# Fitting a helical minibinder to shikimate kinase

The starting design is a 64-residue minibinder that meets its target, a shikimate kinase from Balneolaceae, with three helices.

Target sequence: MDIDGEISEVIFLCGFMGAGKTTIGQKLAAELGRPFLDLDDRIVEKAGKPIPEIFEASGEGRFRAIERSALLEVARQFNGVVALGGGSLQNQHLLDHLKCNGLLIFIEAPIPVIIDRISQDANRPLLLDEQGEPKDRDTLKKELKMLYEDRLPLYEQAMITLNIKAGESADQQVKTLINKIRNYVAS

Starting design: MKKFTKEEIYKILAKAMREKTPEDIKLVKEVKKQAKELAESEDEESYKLALSIFEFILKYFYGK

Predicted structure:
């Protein structure tokens, strides 16, 4: 039976940077024959400038307000797959709202997988210390762990969790996710 | 050793992404040092600011 005919709601993918939300989201959307949206792209559209410039001009608080507004609009109007930025699930009320209006999925990747994905261009001038050495892996692991602990209590409340395994292809991950969605809607 | 305000931090980070001058790089290192101190604070607002700085750097300096 066609899974798209069983789910008419918007699908939200939450999780950390480097977890694979964009790749998985694009492939899932293609399998469902529905559009894909990255929430950060919608924020850029609404603000008319890149996100770092929003922080520079107006600070984090203004960015979070625009982010929340964009997310709520997408939850009401968009019929497809949405990749959420890290930190976009800002509180319990927003989480509850998304779960009432769509299918919330947590893409959970191990910290080592995230580090490997974000560290591929570690030789950029801004990332090197005074001796010309990249920021060490233990420091990255500590910072990511702190972010993880801050965000995990909300992400764990997702309706479906997809656990990313090292070495698993995106196609395998999407097949697993589709099966989890099918099982969820059959329950 | 200067402690930057929240507004100054994001101006420093955003400018460094655009320009990457030696002065920009030096100021980013000072911001990173301040963020580590904030992360060690028992104050919740300081801790949350440290997380925001870490996330900004991880997302925009490391990623594409």
């Amino acid at each position: 039976m066609d899974i798209d005919g069983e789910i008419s709601e918007v699908i939200f993918l939450c999780g950390f940077m480097g977890a694979g939300k964009t790749t998985i989201g694009q492939k899932l959307a293609a399998e469902l024959g529905r559009p894909f949206l990255d929430l950060d792209d919608r924020i850029v559209e609404k603000a008319g400038k890149p996100i770092p410039e929003i922080f520079e001009a107006s600070g984090e608080g203004r960015f979070r307000a625009i982010e929340r507004s964009a997310l709520l609009e997408v939850a009401r109007q968009f019929n497809g797959v949405v990749a959420l930025g890290g930190g976009s699930l800002q509180n319990q009320h927003l989480l509850d709202h998304l779960k009432c209006n769509g299918l919330l999925i947590f893409i959970e990747a191990p910290i080592p997988v995230i580090i490997d994905r974000i560290s591929q261009d570690a030789n950029r001038p801004l990332l090197l210390d005074e001796q010309g050495e990249p920021k060490d892996r233990d420091t990255l692991k500590k910072e990511l762990k702190m972010l993880y602990e801050d965000r995990l209590p909300l992400y764990e409340q997702a309706m479906i969790t997809l656990n990313i395994k090292a070495g698993e292809s995106a196609d395998q991950q999407v097949k697993t996710l589709i099966n989890k969605i099918r099982n969820y809607v059959a329950s | 050793m200067k402690k930057f305000t929240k507004e100054e931090i994001y101006k420093i980070l955003a400018k460094a992404m655009r320009e990457k001058t030696p002065e920009d790089i030096k100021l980013v290192k000072e911001v990173k040092k301040q963020a580590k101190e904030l992360a060690e604070s028992e104050d919740e607002e300081s801790y949350k600011l440290a997380l925001s700085i870490f996330e900004f750097i991880l997302k925009y300096f490391y990623g594409k």

Helix 3 supplies most of the interface. Its Leu58, Phe61 and Tyr62 rest on a nonpolar target surface that includes Met17, Ile118, Leu126, Leu127, Leu140 and Leu144, while its Glu55 forms salt bridges with target Arg64 and Arg151. Helix 1 lies along target Pro52, Phe55 and Glu56, and helix 2 reaches the target loop around Leu126.

Every binding outcome here, like every structure, is computed rather than measured. Each design is made from the best one so far, called the reference, and compared with it.

## 1. p.Tyr10Leu/p.Lys29Glu/p.Tyr62Phe

With p.Tyr10Leu/p.Lys29Glu/p.Tyr62Phe, the design is predicted to bind worse than the start, which remains the reference. Binder Leu10 still touches target Phe55, and binder Phe62 keeps the tyrosine's contacts with target Ile118, Leu127 and Leu140. The charge reversal moves binder residue 29 from target Asp129 and Glu130 into a salt bridge with Lys135. These reasonable-looking contacts do not explain the decline.

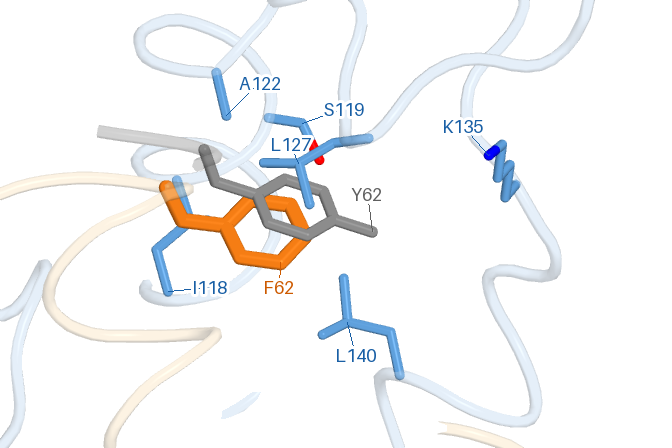
The p.Tyr62Phe edit, with the old side chain gray, the new one orange, and target residues including Ile118, Leu127 and Leu140 blue. Only one of the repeated predictions is pictured each time, with dashes for its possible hydrogen bonds; the text counts only contacts that most of the models share.

## 2. p.Lys32Glu/p.Leu58Phe

The pair p.Lys32Glu/p.Leu58Phe gives a better predicted binder, which becomes the reference. On helix 3, Leu58 reaches only target Met17 and Leu144, whereas the broader phenylalanine also meets Ile118, Leu140, Glu143 and Leu147. On helix 2, residue 32 exchanges a hydrogen bond to the backbone of target Leu126 for a salt bridge with Lys135. A better-filled nonpolar pocket and a complementary charge are both plausible gains, and this design cannot separate them.

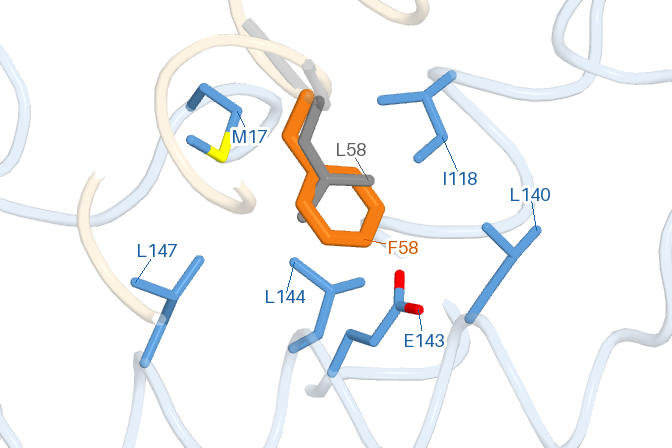
The p.Leu58Phe edit among target Met17, Ile118, Leu140, Glu143, Leu144 and Leu147.

## 3. p.Leu51Phe/p.Tyr62His

The design carrying p.Leu51Phe/p.Tyr62His is a far poorer predicted binder and is set aside. In the reference, binder Tyr62 lies against target Ile118, Leu126, Leu127 and Leu140 and hydrogen-bonds to Lys135. The smaller, more polar histidine only grazes target Arg124. Binder Phe51 stays beside target Leu147 and Asp150 but trades Met146 for Arg151. Uncovering the nonpolar patch is a likely cost, although either edit may contribute.

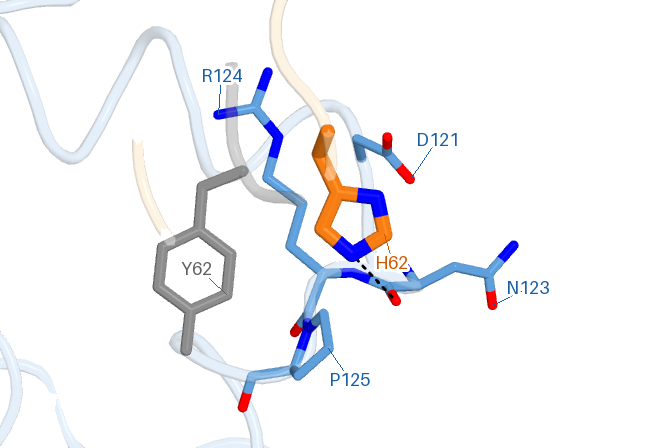
The p.Tyr62His edit near target Asp121, Asn123, Arg124 and Pro125, with the old binder laid onto the new pose.

## 4. p.Lys29Leu/p.Glu55Val

After p.Lys29Leu/p.Glu55Val, the design is predicted to bind much worse, so the reference stands. Binder Val55 still touches target Leu147, but it has no charge to offer Arg64 and Arg151, and those salt bridges disappear. Binder Leu29 likewise stays against target Leu126 while losing the lysine's hydrogen bonds to the backbone of Leu128 and Asp129. At both sites nonpolar contact survives and polar pairing goes, which probably accounts for the result.

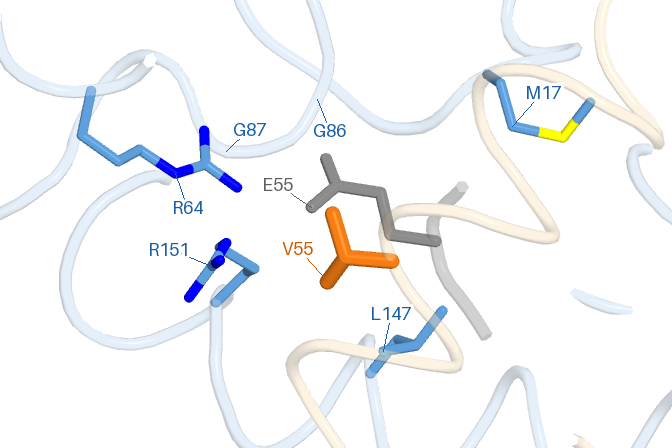
The p.Glu55Val edit beside target Arg64, Leu147 and Arg151.

## 5. p.Ala14Leu/p.Tyr62Ala

A far poorer predicted binder results from p.Ala14Leu/p.Tyr62Ala, and neither edit is kept. On helix 1, Leu14 touches the same target residues as alanine, Pro52 and Glu56. Binder Ala62, however, only brushes target Ile118 and Arg124, giving up the tyrosine's nonpolar contacts and its hydrogen bond to Lys135. A methyl group appears too short to cover this patch.

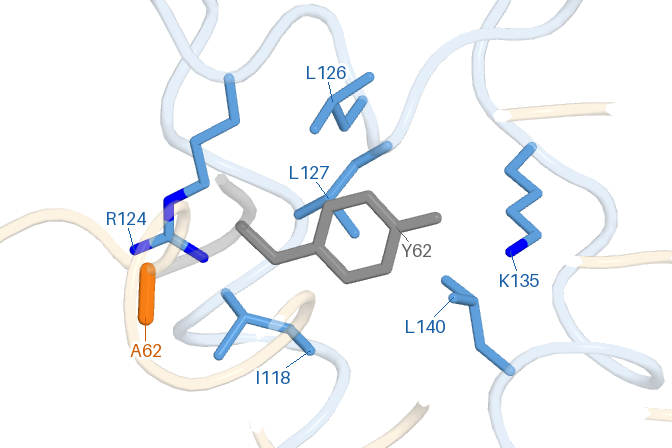
The p.Tyr62Ala edit with target Ile118, Arg124, Leu126, Leu127, Lys135 and Leu140.

## 6. p.Tyr10Trp/p.Ile25Leu/p.Lys59Tyr

This design, p.Tyr10Trp/p.Ile25Leu/p.Lys59Tyr, is predicted to bind better, and all three edits pass into the reference. Binder residue 59 gives up its salt bridge with target Asp40 and lays its new ring against Met17 and Gly85, while binder Lys64 takes over the pairing with that aspartate. Binder Leu25 adds target Leu126 to the existing contact with Pro125. Binder Trp10 keeps target Phe55 but no longer reaches Glu60. Added nonpolar contact, with the acid still partnered, may explain the gain, though no single edit can claim it.

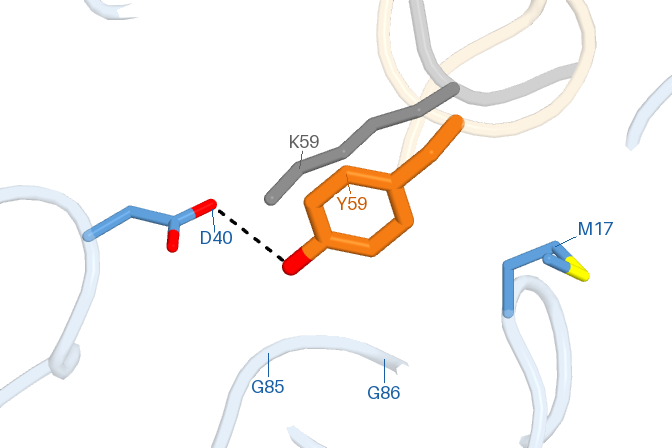
The p.Lys59Tyr edit next to target Met17, Asp40, Gly85 and Gly86.

## 7. p.Glu32Trp/p.Tyr62Leu

Combining p.Glu32Trp/p.Tyr62Leu yields a better predicted binder and a new reference. In place of a salt bridge to target Lys135, binder Trp32 spreads across target Leu126, Lys135, Leu140 and Glu143 and hydrogen-bonds to Glu143. An indole suits such a mixed surface, having a broad nonpolar face and a hydrogen-bond donor on its edge.

Binder Leu62 loses the tyrosine's contacts with target Leu126 but holds Ile118 and Leu127, and its backbone hydrogen-bonds to target Arg124. Position 62 therefore seems not to need an aromatic ring, at least alongside binder Trp32.

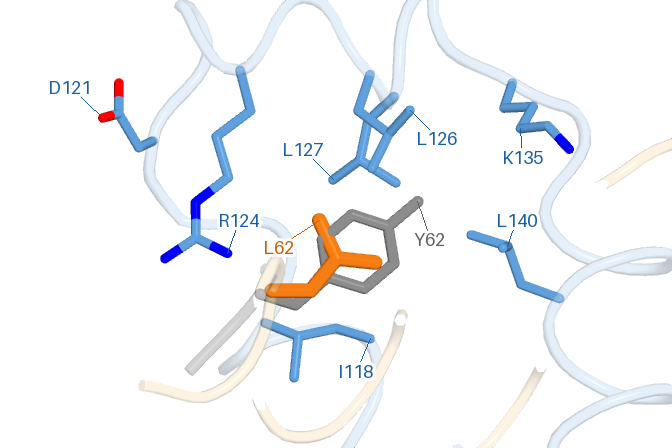
The p.Tyr62Leu edit near target Ile118, Arg124, Leu126 and Leu127.

## 8. p.Ala14Gly/p.Lys36Gln

With p.Ala14Gly/p.Lys36Gln, the design is predicted to bind about as well as the reference, which is retained. Binder Gly14 barely reaches target Pro52 and Glu56, where alanine makes contact. On helix 2, Gln36 removes a positive charge near target Lys135 and hydrogen-bonds to Glu143. A small loss and a small gain may cancel, or neither may matter much.

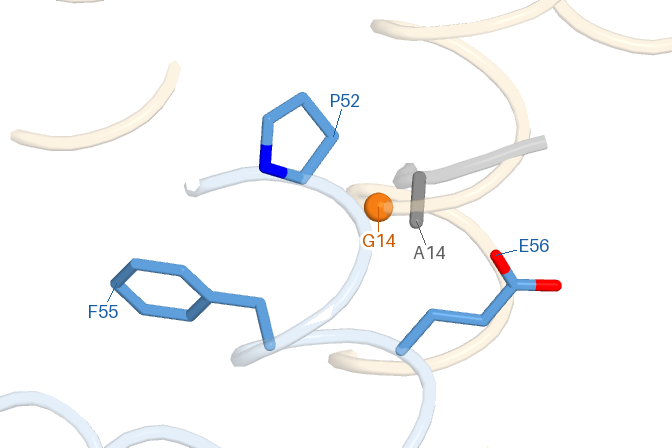
The p.Ala14Gly edit opposite target Pro52, Phe55 and Glu56.

## 9. p.Ala14Gly/p.Val28Ala

The edits p.Ala14Gly/p.Val28Ala leave predicted binding essentially unchanged and are not carried forward. Binder Gly14 again loses most of its contact with target Pro52 and Glu56, and binder Ala28 only skims target Leu126, on which valine rests. Since both side chains can shrink together with little effect, their contacts are probably peripheral.

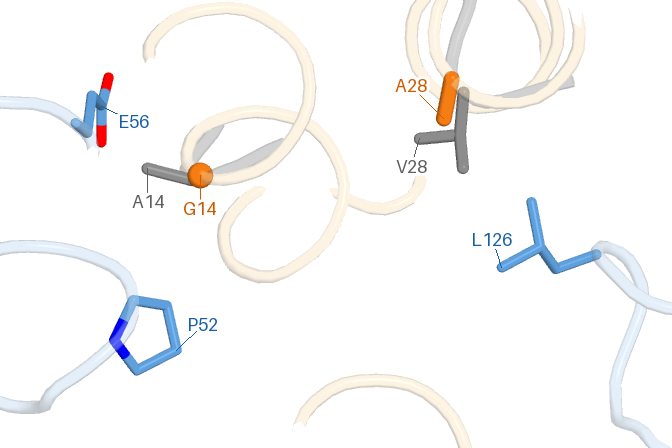
The p.Ala14Gly/p.Val28Ala edits with target Pro52, Glu56 and Leu126.

## 10. p.Trp32Ser/p.Phe54Trp/p.Phe58Gln

The combination p.Trp32Ser/p.Phe54Trp/p.Phe58Gln is a much poorer predicted binder, and the reference holds. Binder Ser32 makes no lasting contact with the target. Binder Gln58 retains target Met17 but loses Ile118, Leu140, Glu143 and Leu144. Binder Trp54 simply takes the phenylalanine's place against target Glu143, Met146 and Leu147. The likeliest cause is the joint loss of the two rings that cover target Leu140 and its neighbors.

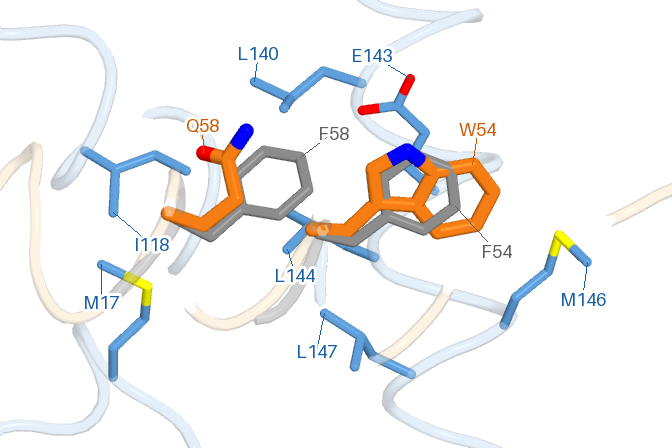
The p.Phe54Trp/p.Phe58Gln edits among target Met17, Ile118, Leu140, Glu143, Leu144, Met146 and Leu147.

## 11. p.Lys11Asn/p.Trp32Arg/p.Gly63Glu

Carrying p.Lys11Asn/p.Trp32Arg/p.Gly63Glu, the design is predicted to bind far worse and is dropped. Binder Arg32 forms a salt bridge with target Glu143, but it leaves Leu126 and Leu140 and brings positive charge close to Lys135. Binder Asn11 keeps little of the lysine's contact with target Glu56. Binder Glu63 reaches target Met17 and Gly18 and hydrogen-bonds to the latter's backbone, where glycine has only faint contacts elsewhere. The new polar interactions apparently fail to repay the lost nonpolar cover, though the three effects are entangled.

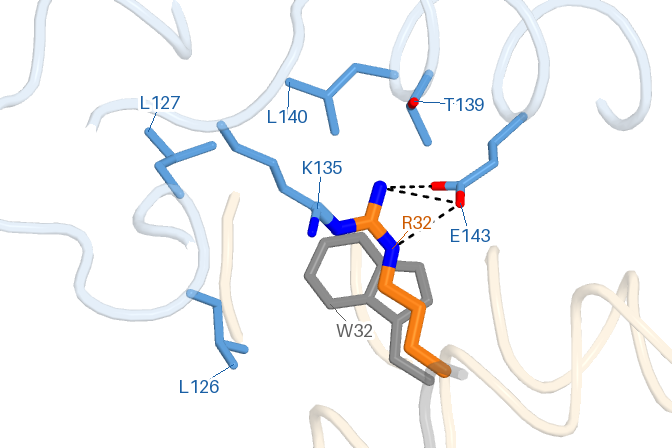
The p.Trp32Arg edit beside target Leu126, Lys135, Leu140 and Glu143.

## 12. p.Trp10Tyr/p.Trp32Lys/p.Phe58Leu

Restoring three starting residues through p.Trp10Tyr/p.Trp32Lys/p.Phe58Leu makes a far poorer predicted binder, so the reference is unchanged. Binder Tyr10 keeps target Phe55 and gains a hydrogen bond to Glu60. Binder Lys32 hydrogen-bonds to the backbone of target Leu126 and Leu128, but it lacks the indole's broad contact and sits near the like-charged Lys135. Of the pocket around binder position 58, leucine retains only target Leu144. Here too, extra hydrogen bonds seem a poor exchange for aromatic contact at positions 32 and 58.

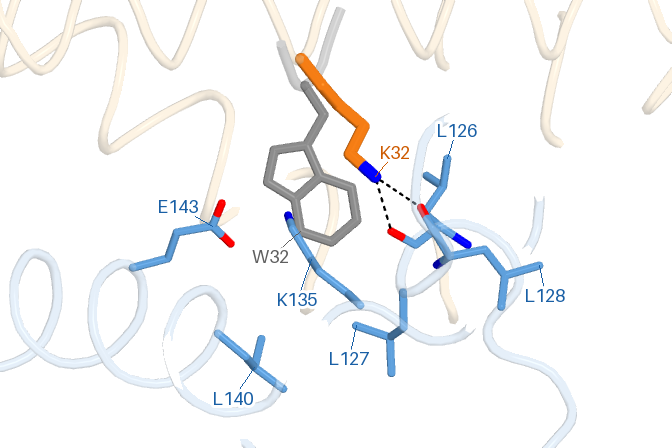
The p.Trp32Lys edit with target Leu126, Leu128, Lys135, Leu140 and Glu143.

## 13. p.Leu51Pro/p.Glu55Asp

The p.Leu51Pro/p.Glu55Asp design is predicted to bind worse and is not adopted. Binder Asp55 preserves the salt bridges with target Arg64 and Arg151, but the shorter acid loses a hydrogen bond to the backbone of Gly87. Binder Pro51 keeps target Asp150 while losing Met146 and Leu147, and proline may also strain helix 3. The surviving salt bridges could be why the decline is smaller than in the design with binder Val55.

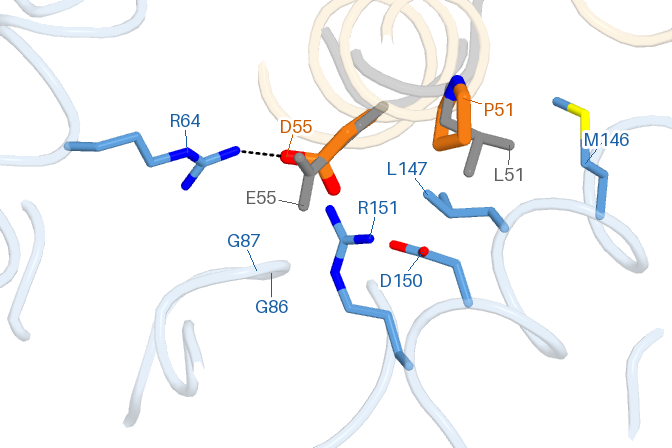
The p.Leu51Pro/p.Glu55Asp edits near target Arg64, Gly87, Met146, Leu147, Asp150 and Arg151.

## 14. p.Ala14Asn/p.Ser52Tyr/p.Phe54Ile

From p.Ala14Asn/p.Ser52Tyr/p.Phe54Ile comes a much poorer predicted binder, leaving the reference in place. Binder Asn14 adds hydrogen bonds to target Glu56 and the backbone of Glu53. Binder Tyr52 replaces the serine's hydrogen bond to target Glu60 with a bulky ring against Glu60 and Arg64. Binder Ile54 loses target Glu143 and scarcely reaches Met146 and Leu147. The two changes on helix 3 plausibly outweigh anything gained on helix 1.

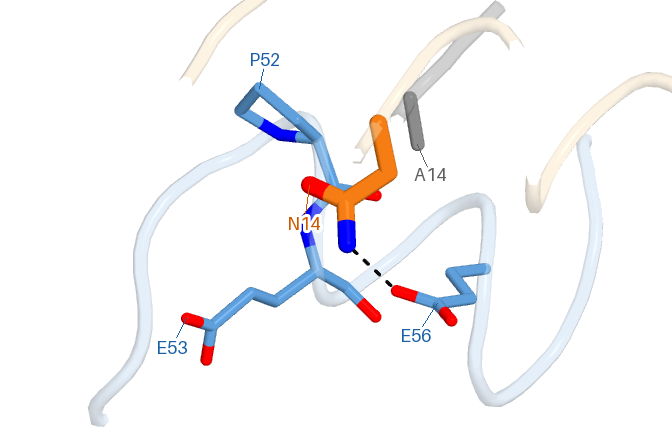
The p.Ala14Asn edit facing target Pro52, Glu53 and Glu56.

## 15. p.Met17Ala/p.Ser52Arg

With p.Met17Ala/p.Ser52Arg, the design is predicted to bind far worse, and both edits are discarded. Binder Ala17 still touches target Pro52, and binder Arg52 turns the hydrogen bond with target Glu60 into a salt bridge. Elsewhere, binder Ala39 loses target Met146. The contacts do not account for so large a decline. Both tyrosine and arginine at binder position 52 appear in much poorer designs, suggesting limited room, but neither is tested alone.

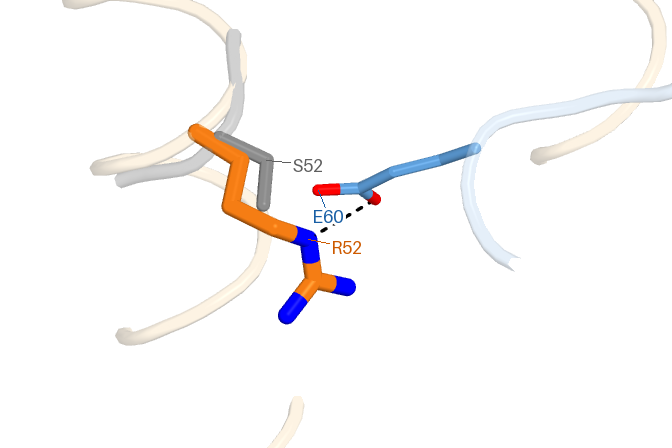
The p.Ser52Arg edit beside target Glu60.

## 16. p.Arg18Lys/p.Glu55Arg/p.Leu62Lys

The set p.Arg18Lys/p.Glu55Arg/p.Leu62Lys gives a far poorer predicted binder and does not replace the reference. Binder Lys18 maintains the salt bridge with target Glu56. Binder Arg55 pairs with target Asp150, but it forfeits the bridges to Arg64 and Arg151 and now sits near the latter's like charge. Binder Lys62 leaves target Ile118 and Leu127 and lies close to another positive residue, Arg124. Repulsion and lost contacts at these two sites probably act together.

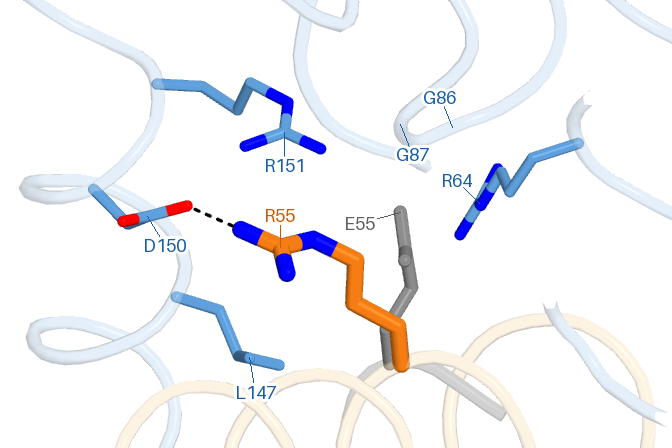
The p.Glu55Arg edit among target Arg64, Leu147, Asp150 and Arg151.

## The final design and what the target wants

The best overall is design 7, a far better predicted binder than the start, with a confidently modelled interface. It carries p.Tyr10Trp/p.Ile25Leu/p.Lys32Trp/p.Leu58Phe/p.Lys59Tyr/p.Tyr62Leu.

Final design: MKKFTKEEIWKILAKAMREKTPEDLKLVKEVWKQAKELAESEDEESYKLALSIFEFIFYYFLGK

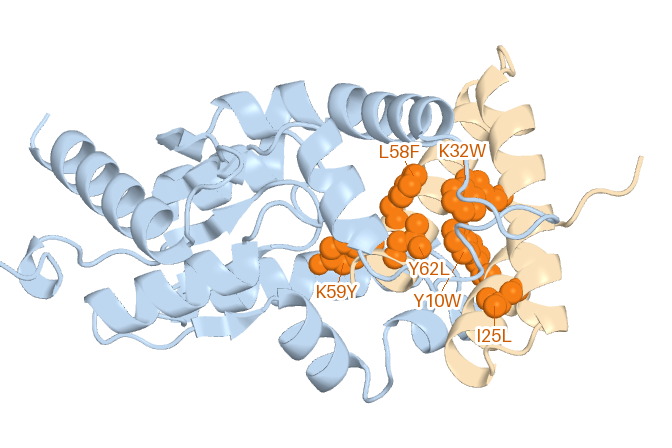
The whole final complex, with the target pale blue, the binder pale orange, and side chains that differ from the start as orange spheres.

Because every design combines edits, the preferences at single positions are inferences. The predictions chiefly favor broad cover of the target's nonpolar surface around Met17, Ile118, Leu126, Leu127, Leu140 and Leu144. The binder provides it with tryptophan at 32, phenylalanine at 58 and a sizeable hydrophobic side chain, such as leucine or tyrosine, at 62. Binder Leu51 and Phe54 extend that cover to target Met146 and Leu147, and binder Tyr59 adds to it at target Met17.

Among polar contacts, the predictions favor an acid at binder position 55, preferably glutamate, facing target Arg64 and Arg151. They also favor keeping the binder's small Ser52 beside target Glu60 and its Lys29 within reach of the target's loop backbone. Binder positions 14 and 28 tolerate smaller residues. The changes to avoid in the binder, on these predictions, are small or positively charged residues at 32 and 62, histidine at 62, loss of the ring at 54 or 58, bulk at 52, and removal or reversal of the charge at 55.